# Mutating a minibinder against pyridoxamine 5'-phosphate oxidase

The target is pyridoxamine 5'-phosphate oxidase from Eubacteriales.

Target sequence: MSVILSEEIRRALADPGTVRAVSTVGKDGDPHIAFKQSLRLRRDGNLEYDEGIETSQTNKNLVYSIWFGKTVSISLFTPDRRSYNIVGRPLRVLIAGREFRTHYTAAREERGDIDLAAVWVIEPVATCEQSFDKRRVEEEAAHPLLQHLDRLTVTGQ

Starting binder sequence: MRLVQISRVLYGGRDIIIAIYYDEEEEHFILQAEINGRKSGLRTIMAGSPNSLPDPAEVEKATRIALSPFDLSAKVRQEGDRLLIEVSDADAN

Predicted starting complex, target first:
């Protein structure tokens, strides 16, 4: 069920300039999105991120997702305008222990006197190329007549 | 994996089970919850050693997280060689 992330996605995750968003749905059925800039690749191939707020909607929705078999959506957008989606399955949450302490210490060294409520581990289960430049070229090649008439009109005057 | 404690709480028409295991391979505690026969699947990782109970404060946080989709919370204290888990409605903070 888990997938191996492509080299392009792994490079996107390694780039500190990549914008990282997590989209979740809770029991109310409404989509929620939040930026989780600590999102990173683990050595075991799963994803993880630092949740700073225990009462955040993202945290509650991740717990709900496990209870009811829902996946979550992760969007990556790089400085050079590449875009990827990762469908994730929340696996576990760390709230204490050696691994958690390592992240807690790193977060405080980087950002000062802050709390770290949890570290979420998320399994990648599907990916999708979403970069506009690539998708637009593919669309024009596969469906040339769906373009706007201005682009299909012969110009010569 | 070794079973440390199972707690059963009847609250608000729900049959809530909180199970705590010790994972000898990973050397940490794991908390899992069940409500009315549905298991969470969520594994909440807590610190500890095999010869002790997990910290009541960590179990309280783990339980609160696991039950949060149901607007439930918990308080946990140690009584002797076991943990007493009390479930309540989540409070507005």
């Amino acid at each position: 069920m888990s997938v191996i992330l492509s080299e392009e996605i792994r490079r996107a995750l390694a780039d500190p300039g990549t914008v990282r968003a997590v989209s979740t749905v809770g029991k109310d059925g409404d989509p929620h999105i939040a930026f989780k800039q600590s999102l990173r690749l683990r050595r075991d191939g799963n994803l993880e991120y630092d949740e700073g707020i225990e009462t955040s909607q993202t945290n509650k929705n991740l717990v709900y997702s496990i209870w009811f078999g829902k996946t979550v959506s992760i969007s990556l957008f790089t400085p050079d305008r590449r875009s990827y989606n990762i469908v994730g399955r929340p696996l576990r949450v760390l709230i204490a222990g050696r691994e958690f302490r390592t992240h807690y210490t790193a977060a405080r060294e980087e950002r000062g006197d802050i709390d770290l409520a949890a570290v979420w581990v998320i399994e990648p289960v599907a990916t999708c190329e979403q970069s506009f430049d690539k998708r637009r070229v593919e669309e024009e090649a596969a469906h040339p007549l769906l373009q706007h008439l201005d682009r299909l009109t012969v110009t010569g005057q | 994996m070794r079973l440390v404690q199972i707690s059963r709480v009847l609250y608000g028409g729900r049959d809530i089970i909180i199970a705590i295991y010790y994972d000898e391979e990973e050397e940490h505690f794991i908390l899992q919850a069940e409500i009315n026969g549905r298991k969470s699947g969520l594994r909440t990782i807590m610190a500890g050693s095999p010869n002790s109970l997990p910290d009541p404060a960590e179990v309280e946080k783990a339980t609160r997280i696991a039950l949060s989709p149901f607007d439930l919370s918990a308080k946990v204290r140690q009584e002797g060689d076991r943990l007493l888990i009390e479930v309540s409605d989540a409070d507005a903070n």

All structures and outcomes here are computed predictions, unverified by measurement.

## 1. G41N, T44V, A47P

Q: What would you expect the binder mutations G41N, T44V and A47P to do to binding, if anything?

A: They are predicted to weaken it greatly, so the starting design remains the parent. Binder Asn41 and Val44 keep their predecessors' contacts, while Pro47 reaches target Gly97 as well as Ala96. Binder Ile45 loses its backbone hydrogen bond to target Ala96, and binder Leu42 leaves target Arg92. A rigid proline may disturb the neighbouring strand pairing, though it is not tested alone.

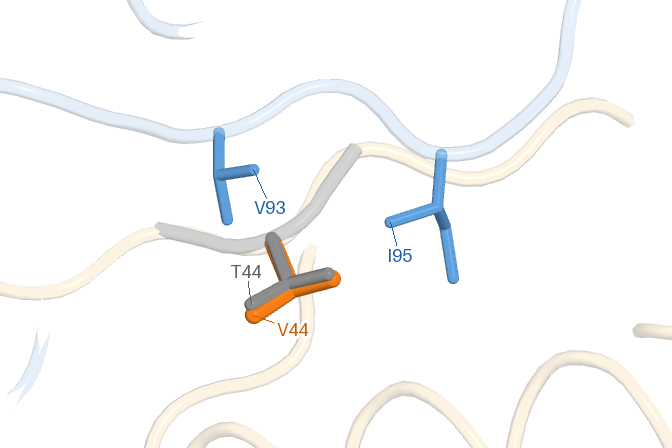
T44V beside target Val93 and Ile95, with the old side chain gray, the new one orange and target residues blue. The close-ups each come from a single predicted structure, whose polar contacts are dashed; the text counts only contacts that most of the models share.

## 2. T44S, I45M, P69E

Q: What consequence do T44S, I45M and P69E have for binding?

A: Predicted binding becomes much weaker, with no reliable placement of the binder. In the parent, Thr44 rests against target Val93 and Ile95, Ile45 against target Arg92 and Leu94, and Pro69 against target Val63, Tyr64 and Trp67. Losing a methyl group, adding flexibility and introducing charge could each spoil this largely nonpolar fit.

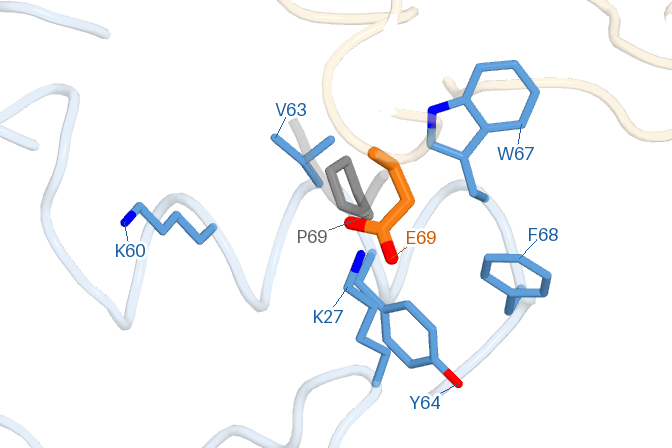
P69E with target Lys27, Lys60, Val63, Tyr64, Trp67 and Phe68.

## 3. A47S, I65E

Q: Is A47S with I65E harmful or helpful?

A: Very harmful, by prediction, and the binder's position becomes uncertain. The parent's Ala47 touches target Ala96, while its Ile65 grazes target Glu54, Val63 and Ile95. Both mutations add polarity beside nonpolar groups, and the new glutamate may also repel target Glu54.

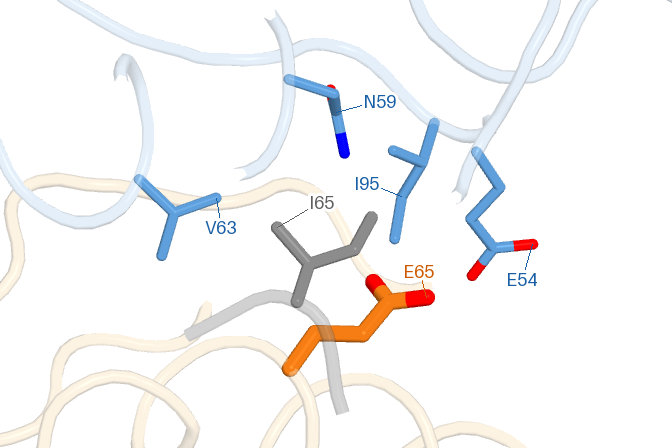
I65E with target Glu54, Asn59, Val63 and Ile95.

## 4. E58K, F70L

Q: With E58K and F70L, does the binder become less sticky toward the target?

A: Yes, it is predicted to be far less sticky, and no convincing complex emerges. The parent's Glu58 contacts target Ala96, and its Phe70 lies against target Trp67 and Phe68. Leucine may be a poor substitute among these aromatic rings, but the charge reversal could also contribute.

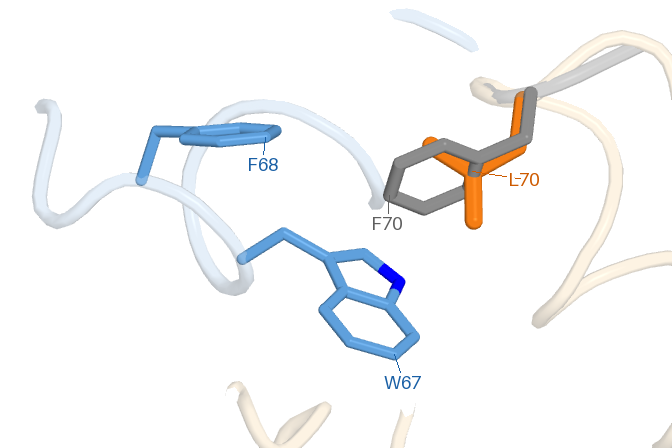
F70L, overlaid on the parent's pose, with target Trp67 and Phe68.

## 5. E34Q, R64W

Q: How would you expect E34Q and R64W to affect binding strength, if at all?

A: They are expected to weaken it. Binder residue 34 only brushes target Trp67 in either form. Binder Arg64 forms a salt bridge with target Glu54, whereas the tryptophan leans on target Thr55. The new packing probably fails to repay the lost charge pairing.

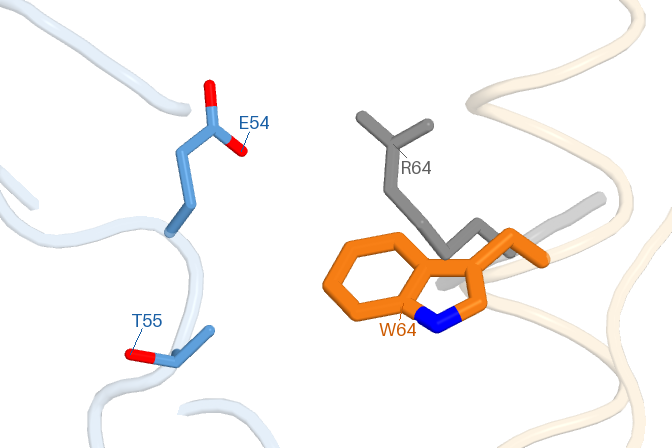
R64W with target Glu54 and Thr55.

## 6. G41N, E58D

Q: What consequence do G41N and E58D have for binding?

A: Predicted binding becomes stronger, and this variant becomes the parent. Binder Asn41, like the glycine, only grazes target Ile66 and Leu91. Binder Asp58 keeps the negative charge on a shorter side chain, exchanging packing against target Ala96 for light contact with Ile95 and Ala96. These contacts do not explain the gain, and neither mutation is isolated.

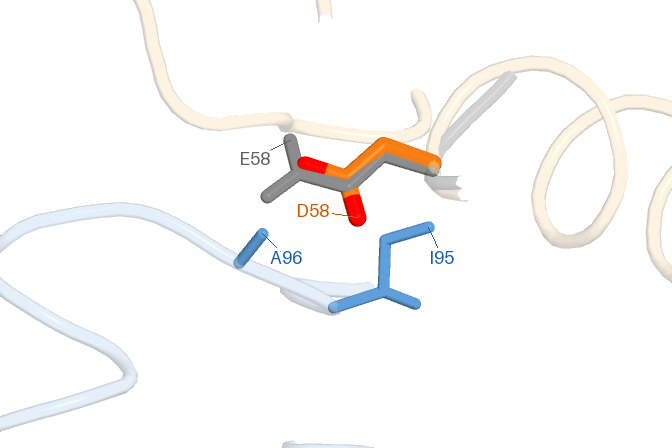
E58D with target Ile95 and Ala96.

## 7. I35G, I65R

Q: Is I35G with I65R harmful or helpful?

A: Very harmful, in a prediction that leaves the binder without a dependable position. The parent's Ile35 rests on target Trp67, and its Ile65 now lies against target Glu54. Glycine removes the side chain that meets the tryptophan. Arginine could attract the glutamate, but may be too long and polar for this spot.

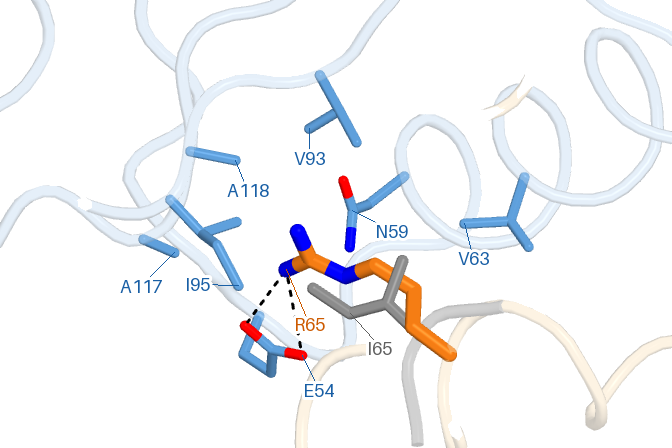
I65R amid target residues including Glu54, Val63, Val93 and Ile95.

## 8. I35V, D58T, A62K

Q: Does the variant with I35V, D58T and A62K become less sticky?

A: Yes, much less sticky as modelled, with no clear bound arrangement. Valine shortens the binder side chain that meets target Trp67. The parent's Asp58 and Ala62 both skim target Ile95, so a long, charged lysine may crowd that nonpolar surface. These effects cannot be separated.

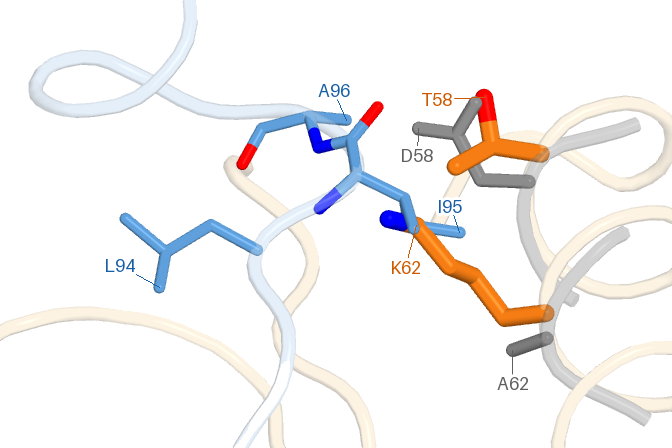
D58T and A62K, overlaid on the parent's pose, with target Leu94, Ile95 and Ala96.

## 9. S40N, D71L

Q: What, if anything, would you expect S40N and D71L to do to binding?

A: Little or nothing is predicted, and the parent stays. Binder Asn40 contacts target Trp67 as serine does. Binder Leu71 gives up the salt bridge to target Lys27, and the backbone of binder Pro69 loses its hydrogen bond to that lysine. These links appear dispensable, perhaps because water can replace them.

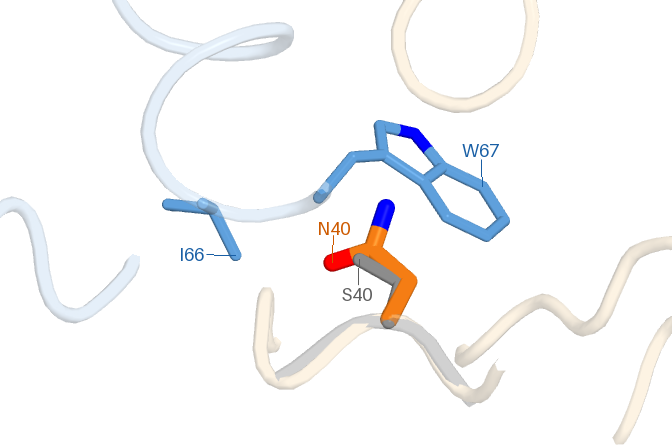
S40N with target Ile66 and Trp67.

## 10. M46V, D58F

Q: What consequence do M46V and D58F have for binding?

A: Computed binding becomes much weaker. Binder Met46 lies against target Ile95, whereas the shorter valine merely brushes target Ala96. Binder Phe58 settles against that alanine. Binder Ile45 also loses contact with target Arg92, and binder Pro69 its hydrogen bond to target Lys27. Lost methionine packing, added aromatic bulk or both may be responsible.

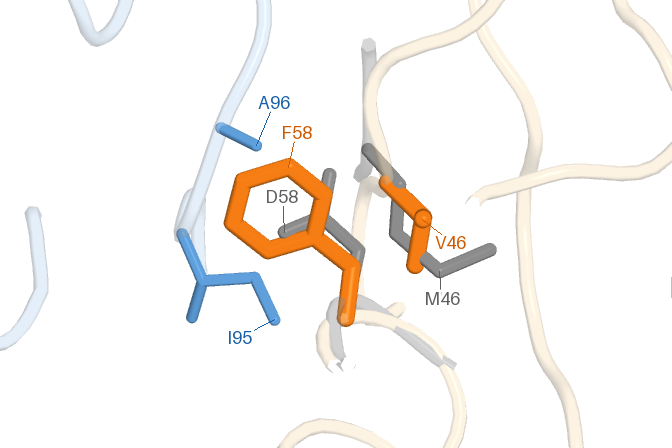
D58F and M46V with target Ile95 and Ala96.

## 11. N41S, A47L

Q: Is N41S with A47L harmful or helpful?

A: Very harmful, according to the prediction. Binder residue 41 keeps its faint contact with target Ile66 and Leu91. Binder Leu47 meets target Gly97 and Arg98 instead of Ala96. Alongside the proline and serine variants, this suggests that position 47 suits a small, nonpolar alanine, although each variant carries other mutations.

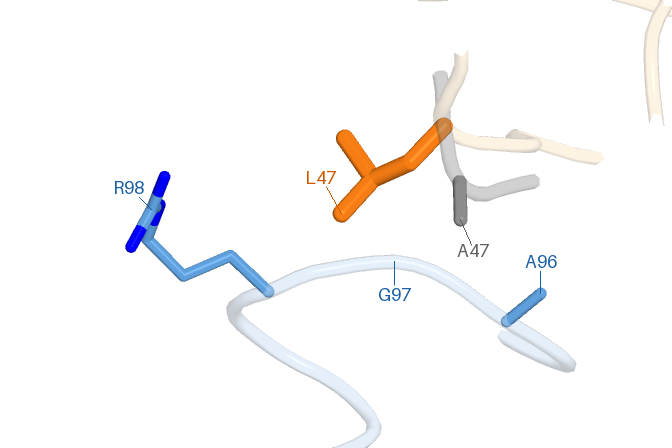
A47L with target Ala96, Gly97 and Arg98.

## 12. I6E, R43E, A92D

Q: With I6E, R43E and A92D, does the binder become less sticky?

A: No, it is predicted to be about equally sticky, and the parent is retained. Binder Glu43 keeps the backbone hydrogen bond to target Val93 and adds a salt bridge to target Arg92. Binder Glu27 gains a salt bridge to target Arg98, while binder Ile65 leaves target Glu54. Binder positions 6 and 92 make no lasting target contact. The added charge pairs bring no evident net benefit.

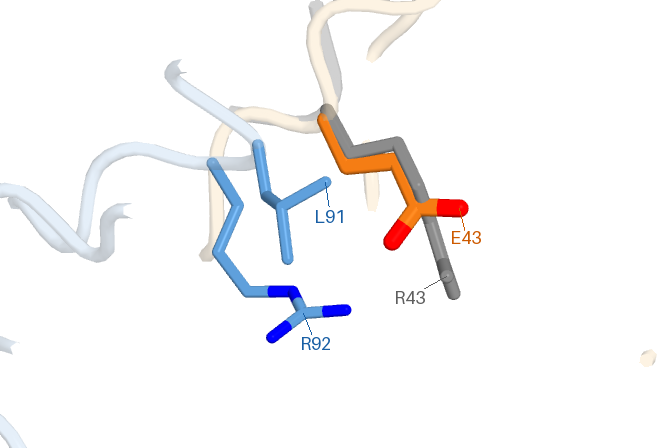
R43E with target Leu91 and Arg92.

## 13. R43E, T44V, Q78R

Q: What would you expect R43E, T44V and Q78R to do to binding strength?

A: It is expected to stay about the same, so the parent is unchanged. Binder Glu43 retains the backbone bond to target Val93, this time without a salt bridge. Binder Val44, similar in shape to threonine, still meets target Val93 and Ile95, and binder residue 78 stays off the interface. Binder Lys61 replaces Ile65 against target Glu54.

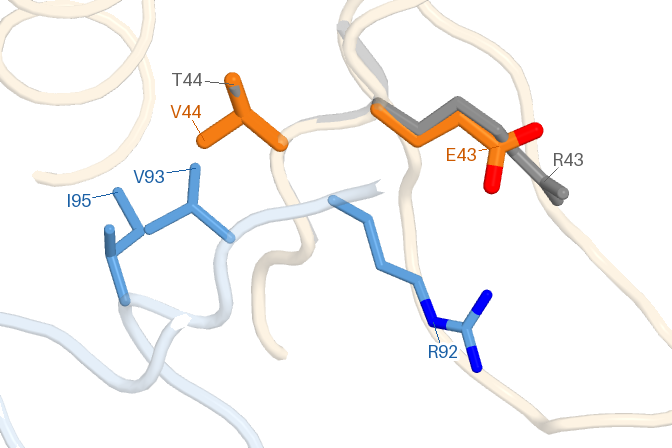
R43E and T44V with target Arg92, Val93 and Ile95.

## 14. A47D, A66Q, Q78R

Q: What consequence do A47D, A66Q and Q78R have for binding?

A: Predicted binding becomes weaker. Binder Asp47 leaves target Ala96 to touch Gly97, hydrogen-bond to the Arg98 backbone and form a salt bridge with Arg101. Binder Gln66 keeps the backbone bond to target Trp67, and binder Arg78 has no steady target partner. Binder Leu42, Asp58 and Ile65 also gain packing. The added contacts do not explain the decline, though stripping water from aspartate may cost more than its bonds return.

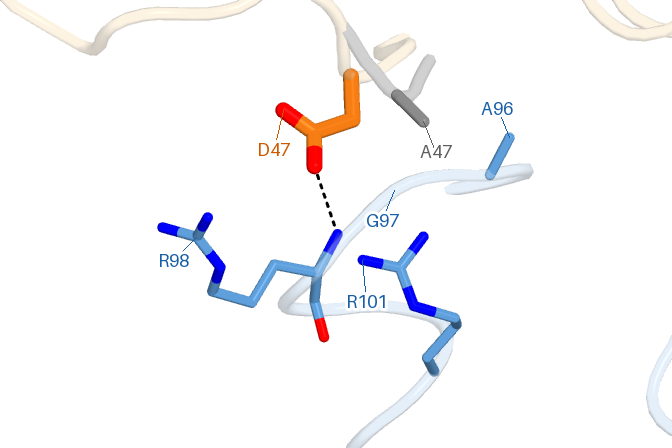
A47D with target Ala96, Gly97, Arg98 and Arg101.

## 15. Q32D, R43E, T44V

Q: Is the combination of Q32D, R43E and T44V harmful or helpful?

A: Helpful, by prediction, and all three mutations are kept. Binder Glu43 preserves the backbone bond to target Val93, and binder Val44 the packing against target Val93 and Ile95, while binder Leu42 loses contact with target Val93. Variant 13 shares R43E and T44V without improving, which points toward Q32D or the absence of Q78R. Binder residue 32 has no steady target contact before or after, so the gain is unexplained.

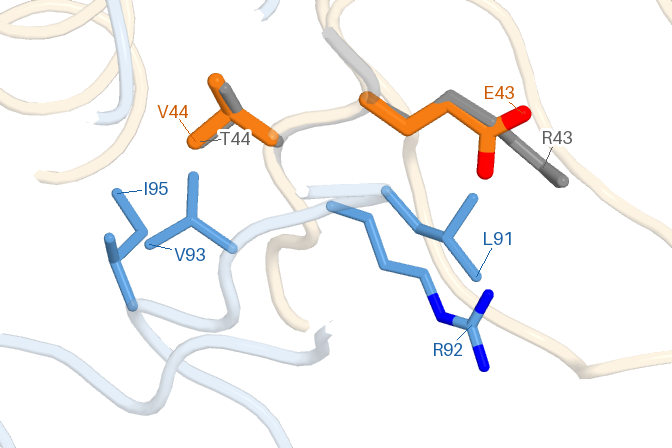
R43E and T44V with target Leu91, Arg92, Val93 and Ile95.

## The resulting design

Variant 15 is the best overall, carrying Q32D, G41N, R43E, T44V and E58D. It is predicted to be far better than the start, with a confidently modelled interface.

Final binder sequence: MRLVQISRVLYGGRDIIIAIYYDEEEEHFILDAEINGRKSNLEVIMAGSPNSLPDPADVEKATRIALSPFDLSAKVRQEGDRLLIEVSDADAN

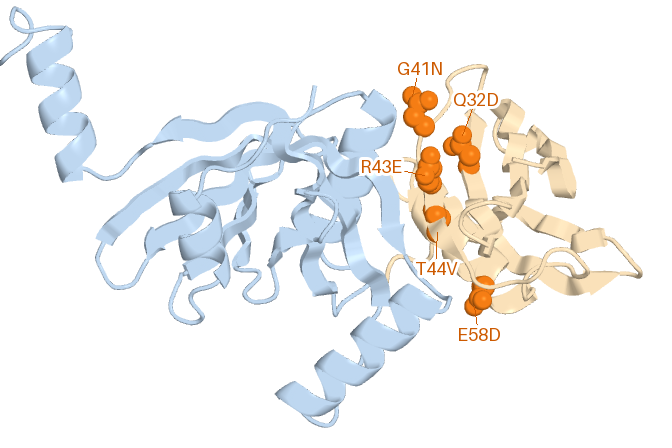
The final complex, with the target pale blue, the binder pale orange and side chains that differ from the start as orange spheres.

## What this target wants

The predictions favor a binder strand whose residues 43 and 45 pair with the target backbone between Val93 and Ala96. Nonpolar binder side chains cover this stretch: Val44 (threonine also fits), Ile45, the long Met46 and the small Ala47. Nearby, binder Leu42 meets target Ile66 and Trp120, and binder Lys61 lies against target Ile95.

They also favor surrounding target Trp67 with the binder's nonpolar Ala33, Ile35 and Pro69 and aromatic Phe70, flanked by Arg38 and Ser40. Target Glu54 is best served by the binder's positive Arg64, with an uncharged Ile65 alongside. The short, acidic Asp58 and Asn41 are favored together in the binder.

The predictions disfavor variants that replace binder Ala47 or Arg64, put charge at 62, 65 or 69, or shrink 35, 46 or 70, though these lessons all come from combined mutations. Salt bridges to target Lys27 and Arg92 appear optional, and extra contacts alone do not ensure stronger predicted binding.